# A nanobody on the loop face of a PRC-barrel domain protein

A glutamate in an exposed loop, with a glycine before it and an arginine and a proline after it, is the most distinctive feature of this site: a negative charge beside a largely apolar patch. The target is a PRC-barrel domain-containing protein from Actinomycetota, and the binder is a nanobody, which meets it through its three variable loops, CDR1, CDR2 and CDR3. The structures and the binding outcomes alike were computed from models; none has been tested by experiment.

Target sequence: MTAVELLNRRVVLDGIELGRVVDVILDETGERPVGFDVLCGDGSHRFLPYAIALIGGEQVEVGSPFALLERDQLDFYRRHGRALRS

Starting nanobody: QVQLVETGGGLVQTGGSLRLSCKASGRTIGIIYMGWFRQAPGKERDFVAKINWRVGRTTYADSVKGRFTISRDNASNMVYLLMNNLKPEDTAVYYCAASETLFSSGRRPEDYQYWGQGTQVTVSS

Predicted complex (target, then binder):
Amino acid sequence: MTAVELLNRRVVLDGIELGRVVDVILDETGERPVGFDVLCGDGSHRFLPYAIALIGGEQVEVGSPFALLERDQLDFYRRHGRALRS
Amino acid sequence: QVQLVETGGGLVQTGGSLRLSCKASGRTIGIIYMGWFRQAPGKERDFVAKINWRVGRTTYADSVKGRFTISRDNASNMVYLLMNNLKPEDTAVYYCAASETLFSSGRRPEDYQYWGQGTQVTVSS
Repeated sequence: MTAVELLNRRVVLDGIELGRVVDVILDETGERPVGFDVLCGDGSHRFLPYAIALIGGEQVEVGSPFALLERDQLDFYRRHGRALRS
Repeated sequence: QVQLVETGGGLVQTGGSLRLSCKASGRTIGIIYMGWFRQAPGKERDFVAKINWRVGRTTYADSVKGRFTISRDNASNMVYLLMNNLKPEDTAVYYCAASETLFSSGRRPEDYQYWGQGTQVTVSS
């Protein structure tokens, strides 16, 4: 699995698209994903932690709308990690 | 796709030094590691060194620690292998490689998707 393969994937809950992966955020070592920048239908950017995402062949699934964390969490992980698109 | 071109190989005396260069071009956004491997006649490709693309952390094979240095120039998309105190057993074709694979050690040839054509290094006694 490559980080580029995850870009532009749909993020879905029970078949409903909540948003799309627009960036992958790696950890401080630059080797492991910590999560995703998800562009949601309302135009907001939210953070989806890698640990709770179900990564399929074509889409990313979540178990709850609460899996998508608010902008300040996204900003935290961007500051402390390494985004693909930085 | 990533294209890799090595330069800098040649003939050098035991104890000498040589610097290999690798130019990476194309879509580099997905690269996790850049690495150097080498292959002596009749042998498999062996890991030499890797560098993390974004943070610059380096890892070396035990046989080259203290003698070889991998580095990256972010502005030019160049990766280098400085080889000091060369020995006849360092004689091989040296390959630059790029890995986009997540959750890999980056130490095996199978972890790398893109390869240069190789450059010969020959260390005479």

Residues are numbered sequentially along each chain as shown. The glutamate is the target's Glu31. In the starting model, the binder's Arg57 formed a salt bridge with it and the binder's Tyr33 a hydrogen bond. Asn52 hydrogen-bonded to the backbone of target Thr29 and Gly30. Ile29 and Arg54 lay against the target's C-terminal tail, around Leu84, while Leu102 and Phe103 covered its Met1, Pro33 and Tyr50. Each mutant below was built on the best design so far, and every swap is in the binder.

1. By the model's reckoning, the Thr101Arg mutant was about as good a binder as the best design so far. Residue 101 is in CDR3, at the margin of the interface. The threonine made only marginal contact with the target's Met1 and Thr2, and the arginine did no more. A side chain with so little contact probably had little influence either way. The starting design was kept.

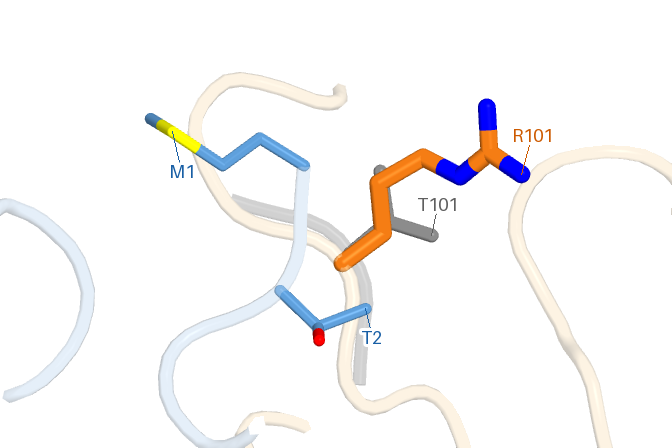
The Thr101Arg swap, with the old side chain in gray, the new one in orange, and the target's Met1 and Thr2 in blue. Each close-up shows one of several predicted models, with close polar atoms joined by dashes; the text goes by what most predictions agree on, which may be fewer bonds.

2. With Arg54Lys/Arg57His/Leu102Thr made together, predicted binding to the target went down sharply. Arg54 had rested on target Leu84, Arg57 had bridged Glu31, and Leu102 in CDR3 had covered Met1, Thr2, Ala3 and Pro33 while its backbone hydrogen-bonded to that of Met1. The mutant's placement was too uncertain for its new contacts to be read. Threonine is smaller and more polar than leucine, which may have suited the apolar patch poorly, but the three swaps cannot be separated. The starting design remained the reference.

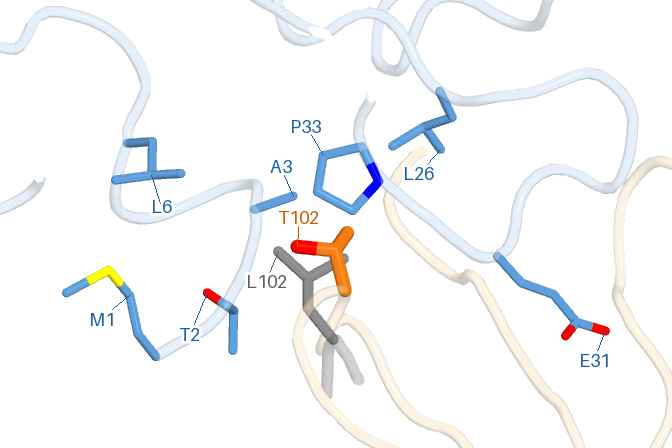
The Leu102Thr swap, shown with target residues including Met1, Thr2, Ala3 and Pro33.

3. The Arg54Ile/Arg57Ser/Phe103Val mutant behaved, in the predictions, as a severely compromised binder. The first two swaps are in CDR2 and removed the side chains that had touched target Leu84 and bridged Glu31. The third, in CDR3, replaced a ring that had lain on Met1, Pro33 and Tyr50. No reliable arrangement emerged for the mutant. Losing two positive charges close to an acidic residue is a plausible cause, though the aromatic ring went at the same time. The starting design was retained.

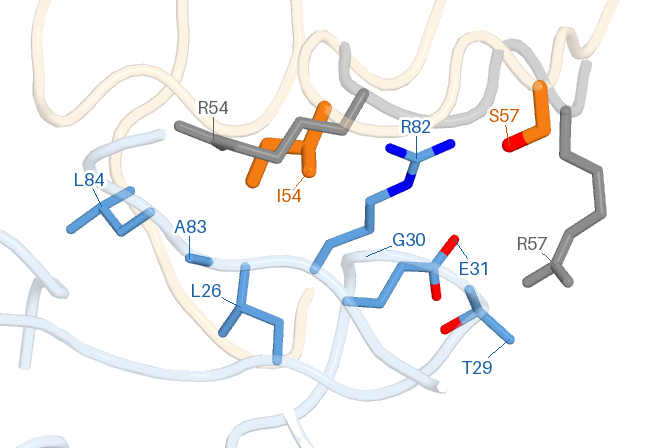
The Arg54Ile and Arg57Ser swaps, shown with target residues including Glu31, Arg82 and Leu84.

4. Once Asn52Ile/Thr101Arg/Leu102Val was made, the modelled interaction with the target was strengthened. Ile52 gave up the asparagine's hydrogen bonds to the backbone of target Thr29 and Gly30 and instead lay against Gly30 and Glu31. Val102 kept the backbone hydrogen bond to Met1 but touched only Met1 and Pro33, and Arg101 remained marginal. Elsewhere, Lys50 gained a salt bridge with Glu31 as Tyr33 lost its contacts there. The new pairing of opposite charges may have helped, but no single swap can take the credit. This mutant became the best design so far.

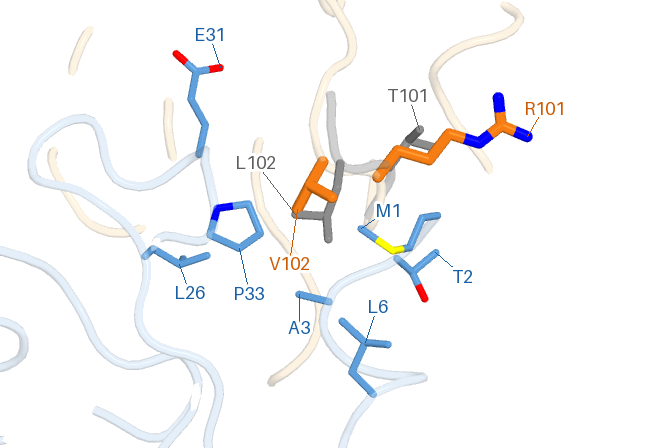
The Leu102Val and Thr101Arg swaps, shown with target residues including Met1, Thr2, Ala3 and Pro33.

5. For Gly30Trp/Ile52Asn/Arg57Tyr/Val102Ile, the predicted direction of binding to the target was steeply downward. Before the change, Gly30 in CDR1 just reached target Val4, Ile52 lay on Gly30 and Glu31, Arg57 now only grazed Thr29, and Val102 held Met1 and Pro33. The mutant's pose could not be trusted. Tryptophan is vastly larger than glycine and may have crowded the interface, although any of the four swaps could have contributed. The previous best stood.

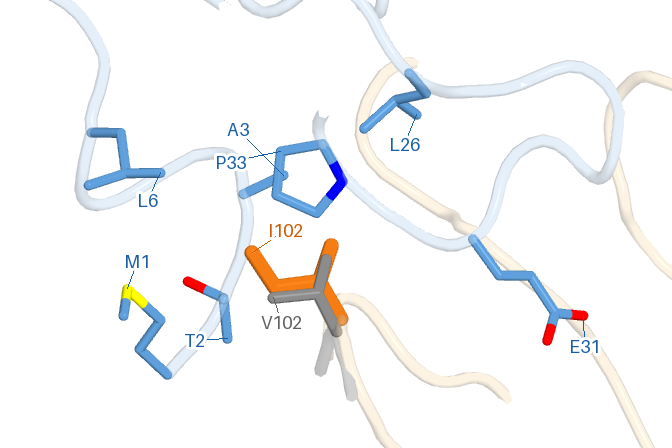
The Val102Ile swap, shown with target residues including Met1, Thr2, Ala3 and Pro33.

6. Ile29Val/Arg54Met/Val102Ile/Phe103Leu versus the best design so far: far weaker, by prediction. Ile29 had touched target Arg85. Arg54 had lain on Arg82 and Leu84, with its side chain hydrogen-bonded to the backbone of Leu84. Val102 and Phe103 had covered the patch around Met1 and Pro33. The model gave no dependable position for the replacements. Methionine cannot supply arginine's charge or hydrogen bonds, a likely but unisolated handicap. The mutant was set aside.

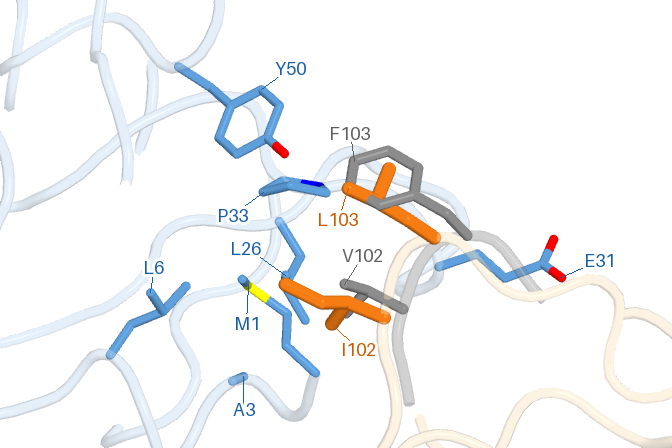
The Val102Ile and Phe103Leu swaps, shown with target residues including Met1, Pro33 and Tyr50.

7. By the model's reckoning, the Val55Ile mutant was a far weaker binder than the best design so far. This was a single swap in CDR2, so the effect belongs to it alone. Both the valine and the isoleucine rested on the target's Thr29 and Arg82, so the listed contacts do not explain the drop. Isoleucine is slightly larger, and the fit here may leave no room for the extra bulk. Val55 was kept.

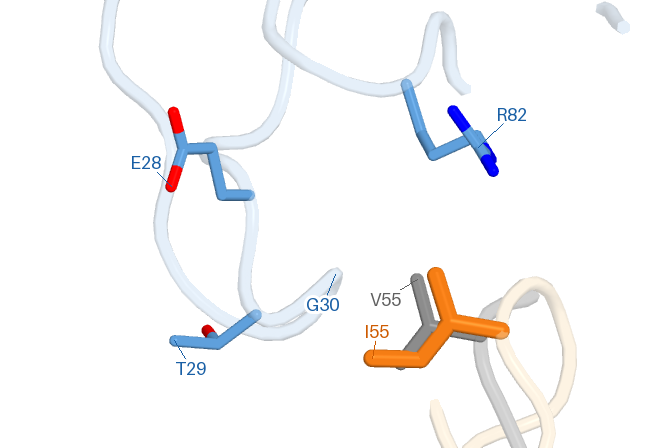
The Val55Ile swap, shown with the target's Glu28, Thr29, Gly30 and Arg82.

8. With Ile32His/Tyr33Asn/Arg54Val/Val55Asn in place, predicted binding to the target went down greatly. In CDR1, Ile32 had lain against target Glu31, which Tyr33 only brushed. In CDR2, Arg54 had held Leu84 and Val55 had covered Thr29 and Arg82. The mutant's own contacts could not be resolved with confidence. Valine at position 54 has neither charge nor hydrogen-bonding groups in its side chain, which may be part of the loss. The best design did not change.

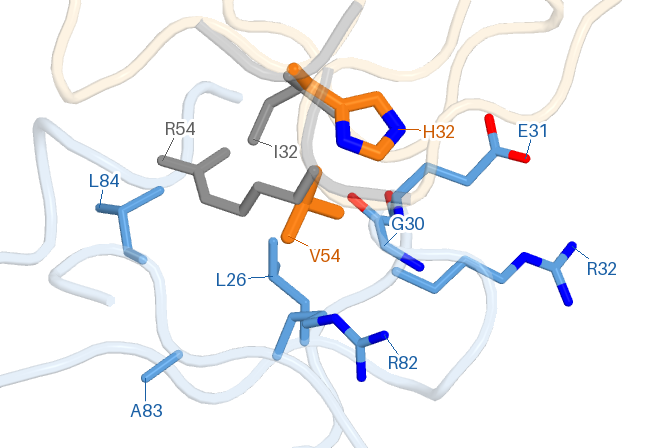
The Arg54Val and Ile32His swaps, laid onto the earlier design's pose, with target residues including Glu31, Arg82 and Leu84.

9. The Ile29Phe/Ile32Thr/Ile52Leu mutant behaved as a badly compromised binder, again by prediction. The three isoleucines had touched target Arg85, Glu31, and Gly30 with Glu31, respectively. What replaced those contacts is unknown, because the modelled pose was unreliable. The swaps altered size at one position, polarity at another and side-chain shape at the third; a disturbed fit is the modest inference, with no single culprit. The earlier design was carried on.

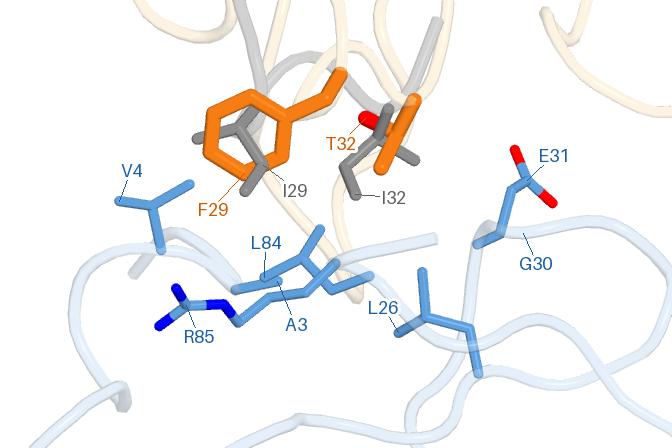
The Ile29Phe and Ile32Thr swaps, shown with target residues including Val4, Glu31, Leu84 and Arg85.

10. Once Ile29Ser/Arg54Phe/Glu100Phe was made, the modelled interaction with the target was heavily undermined. Ile29 had lain on target Arg85, Arg54 had gripped Leu84 and Arg82, and Glu100 in CDR3 had rested on Thr2. No convincing placement was found for the mutant. Phenylalanine at position 54 is bulky but cannot replace arginine's hydrogen bond to the Leu84 backbone, one possible reason among three swaps. The mutant was not carried forward.

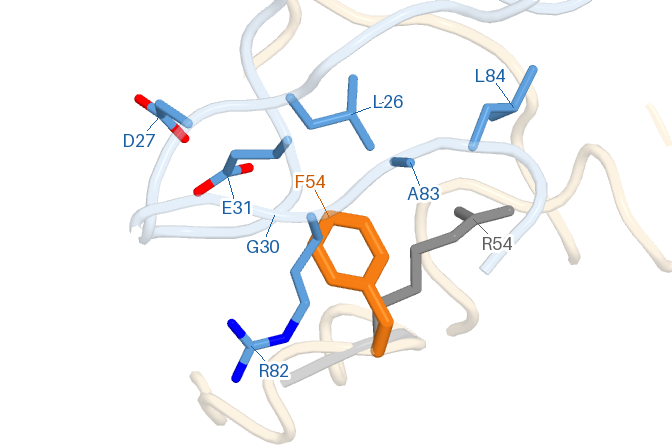
The Arg54Phe swap, laid onto the earlier design's pose, with target residues including Arg82, Ala83 and Leu84.

11. For Lys50Arg/Arg54Lys/Arg107Val/Glu110Ser, the predicted direction of binding to the target was upward. Arg50 preserved the salt bridge with target Glu31. Lys54 stayed on Arg82 and Leu84, and its side chain hydrogen-bonded to the backbone of Ala83, Leu84 and Ser86, where arginine had reached only Leu84. Residues 107 and 110, in CDR3, had no steady target contact before or after. Tyr33 also regained its hydrogen bond to Glu31. The added polar contacts may account for the gain, which belongs to the group as a whole. This mutant became the best design so far.

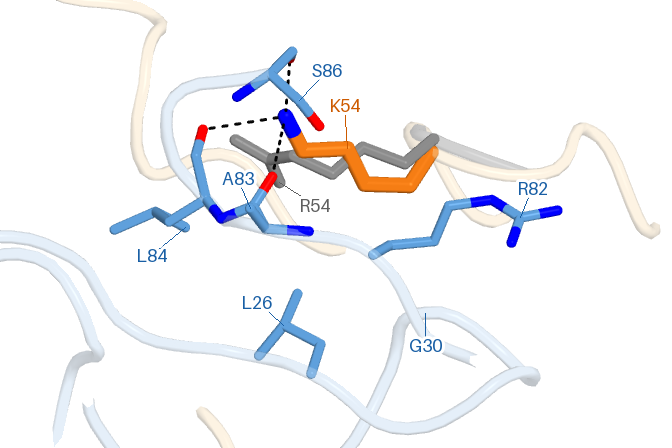
The Arg54Lys swap, shown with target residues including Arg82, Ala83, Leu84 and Ser86.

12. Arg57Asn/Val102Ile/Phe103Ile versus the best design so far: far weaker, by prediction. Here the contacts could be read. Arg57 had barely met target Thr29, and Asn57 made no steady contact. Ile102 matched the valine, touching Met1, Ala3 and Pro33. Ile103 kept Pro33 and Tyr50 but lost Arg32, while Ile29 lost Leu84. Isoleucine lacks phenylalanine's aromatic ring, a probable contributor that this trio cannot prove. The best design was unchanged.

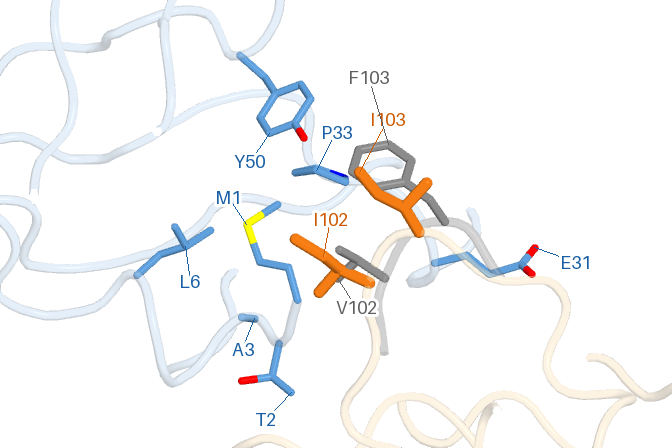
The Val102Ile and Phe103Ile swaps, shown with target residues including Met1, Ala3, Pro33 and Tyr50.

13. By the model's reckoning, the Ile29Val/Gly30Thr/Lys54Ile/Phe103Gly mutant was a far weaker binder than the best design so far. Ile29 had lain on target Leu84 and Arg85, Lys54 had hydrogen-bonded along the tail backbone, and Phe103 had covered Arg32, Pro33 and Tyr50. The new arrangement was too doubtful to interpret. Glycine has no side chain with which to cover that patch, and isoleucine cannot form lysine's hydrogen bonds; either loss could matter. The mutant was dropped.

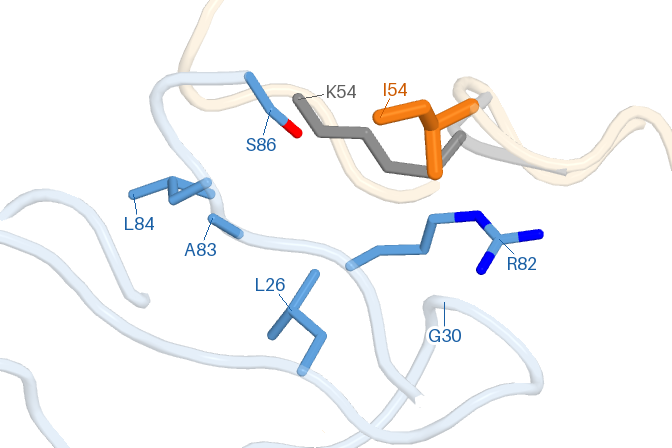
The Lys54Ile swap, laid onto the earlier design's pose, with target residues including Arg82, Ala83, Leu84 and Ser86.

14. With Phe103Met made alone, predicted binding to the target went down, plainly but not drastically. Met103 still lay on target Arg32 and Pro33 but no longer met Tyr50, and Ile29 lost its contact with Leu84. Methionine is apolar but not aromatic, so losing the ring beside Tyr50 is a reasonable explanation. Phe103 stayed.

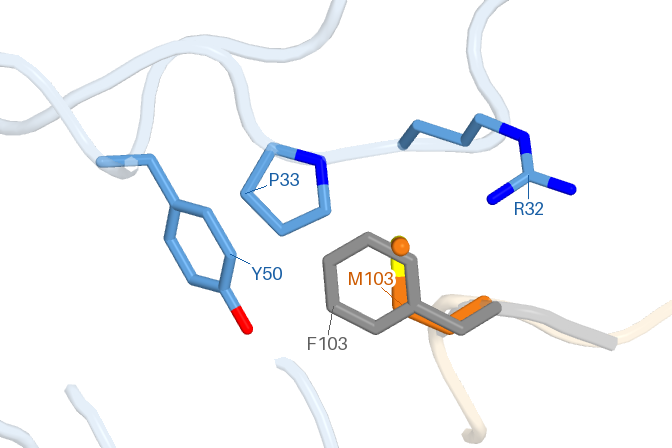
The Phe103Met swap, shown with the target's Arg32, Pro33 and Tyr50.

15. The Ile52Lys/Arg57Ser/Phe103Trp mutant behaved as a profoundly compromised binder in the predictions. Ile52 had lain on target Gly30 and Glu31, Arg57 had grazed Thr29, and Phe103 had covered Arg32, Pro33 and Tyr50. The mutant's pose was not dependable. Tryptophan retains aromaticity but is larger than phenylalanine, so crowding is possible; the other two swaps leave this unsettled. The best design held its place.

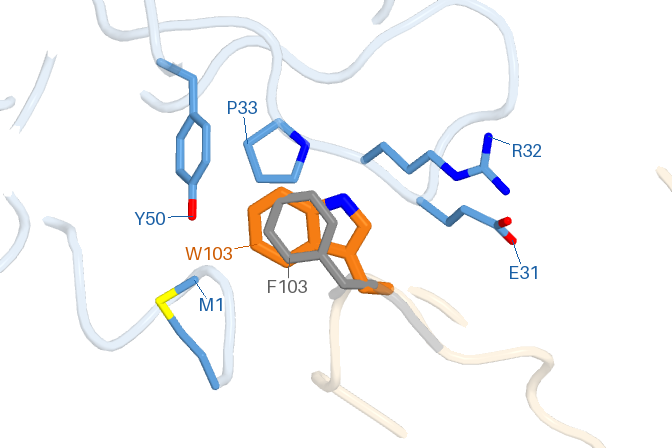
The Phe103Trp swap, shown with target residues including Met1, Arg32, Pro33 and Tyr50.

16. Once Tyr33Trp was made, the modelled interaction with the target was severely undermined. This lone CDR1 swap replaced a tyrosine that had both touched and hydrogen-bonded to target Glu31. Its new contacts could not be established. Tryptophan is bulkier and has no hydroxyl group, and either difference might explain the loss. Tyr33 was retained.

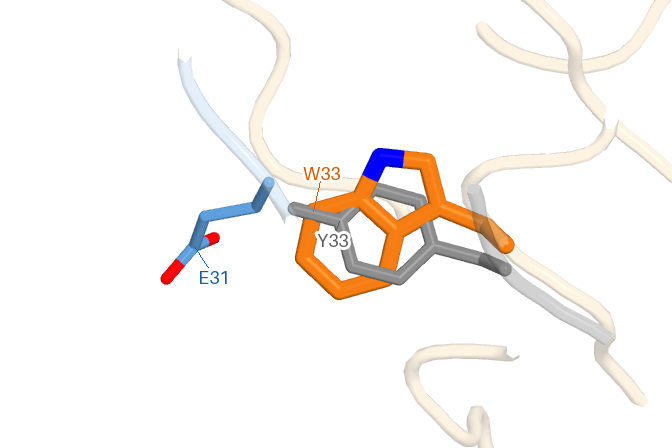
The Tyr33Trp swap, shown with the target's Glu31.

17. For Lys54Arg, predicted binding to the target showed essentially no change in direction. Arg54 still lay on target Arg82 and Leu84 and added Leu26, but its side chain hydrogen-bonded only to the Leu84 backbone, without lysine's links to Ala83 and Ser86. The extra contact may have offset the lost hydrogen bonds. Lys54 remained in the best design.

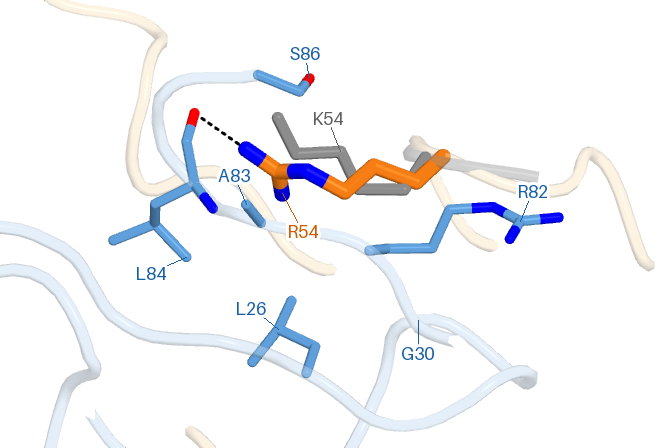
The Lys54Arg swap, shown with target residues including Leu26, Arg82, Leu84 and Ser86.

18. Val102Leu versus the best design so far: stronger, by prediction. The backbone hydrogen bond to target Met1 was unchanged, as were the contacts with Met1, Ala3 and Pro33, and the leucine also reached Thr2. Its larger apolar side chain probably covered the patch more fully. As a single swap, it earns the credit itself. This mutant became the best design of all, predicted to bind far more strongly than the starting nanobody.

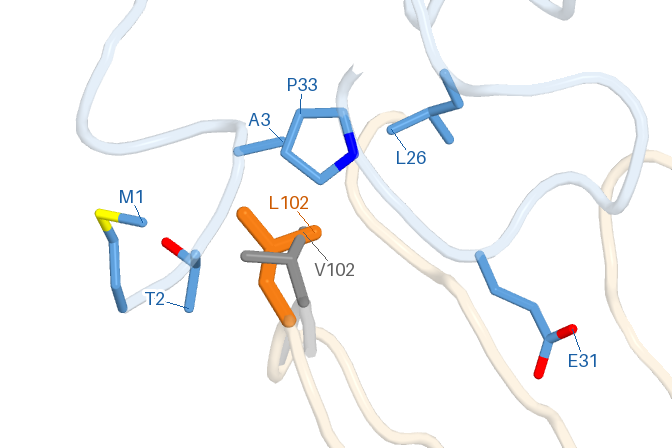
The Val102Leu swap, shown with target residues including Met1, Thr2, Ala3 and Pro33.

Final nanobody: QVQLVETGGGLVQTGGSLRLSCKASGRTIGIIYMGWFRQAPGKERDFVARIIWKVGRTTYADSVKGRFTISRDNASNMVYLLMNNLKPEDTAVYYCAASERLFSSGVRPSDYQYWGQGTQVTVSS

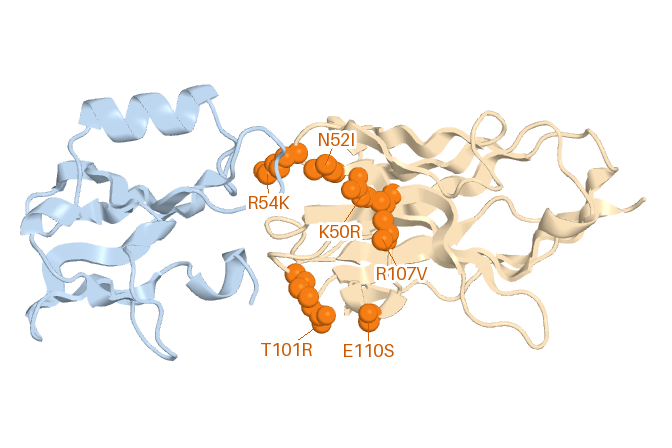
The whole final complex, with the target in pale blue, the binder in pale orange, and the side chains that differ from the start as orange spheres.

What this target wants from a binder, as far as the predictions go, is a positive charge and a tyrosine for Glu31, flanked by closely fitted apolar side chains. At position 50, lysine and arginine both bridged Glu31. Tyr33 should stay, since tryptophan alone was predicted to be very costly. At position 54, the predictions favor lysine or arginine, about equally, for the tail around Leu84; uncharged replacements appeared only in failing groups.

The apolar positions call for precision. Val55 is best left alone, as even isoleucine was predicted to be harmful. Leucine was favored over valine at position 102, while threonine and isoleucine there were tried only within weaker groups. Phe103 is the favored cover for Pro33 and Tyr50: methionine alone was weaker, and every other replacement came in a losing combination. Isoleucine at positions 29 and 52 is also favored, but less surely, because no swap there was tested alone. Arg57 is harder to judge: all its replacements sat in losing groups, yet its own bridge to Glu31 was absent from the final model. The predictions advise against trading the charge at position 54 for an apolar side chain, adding bulk at position 33 or 55, or giving up the aromatic ring at position 103.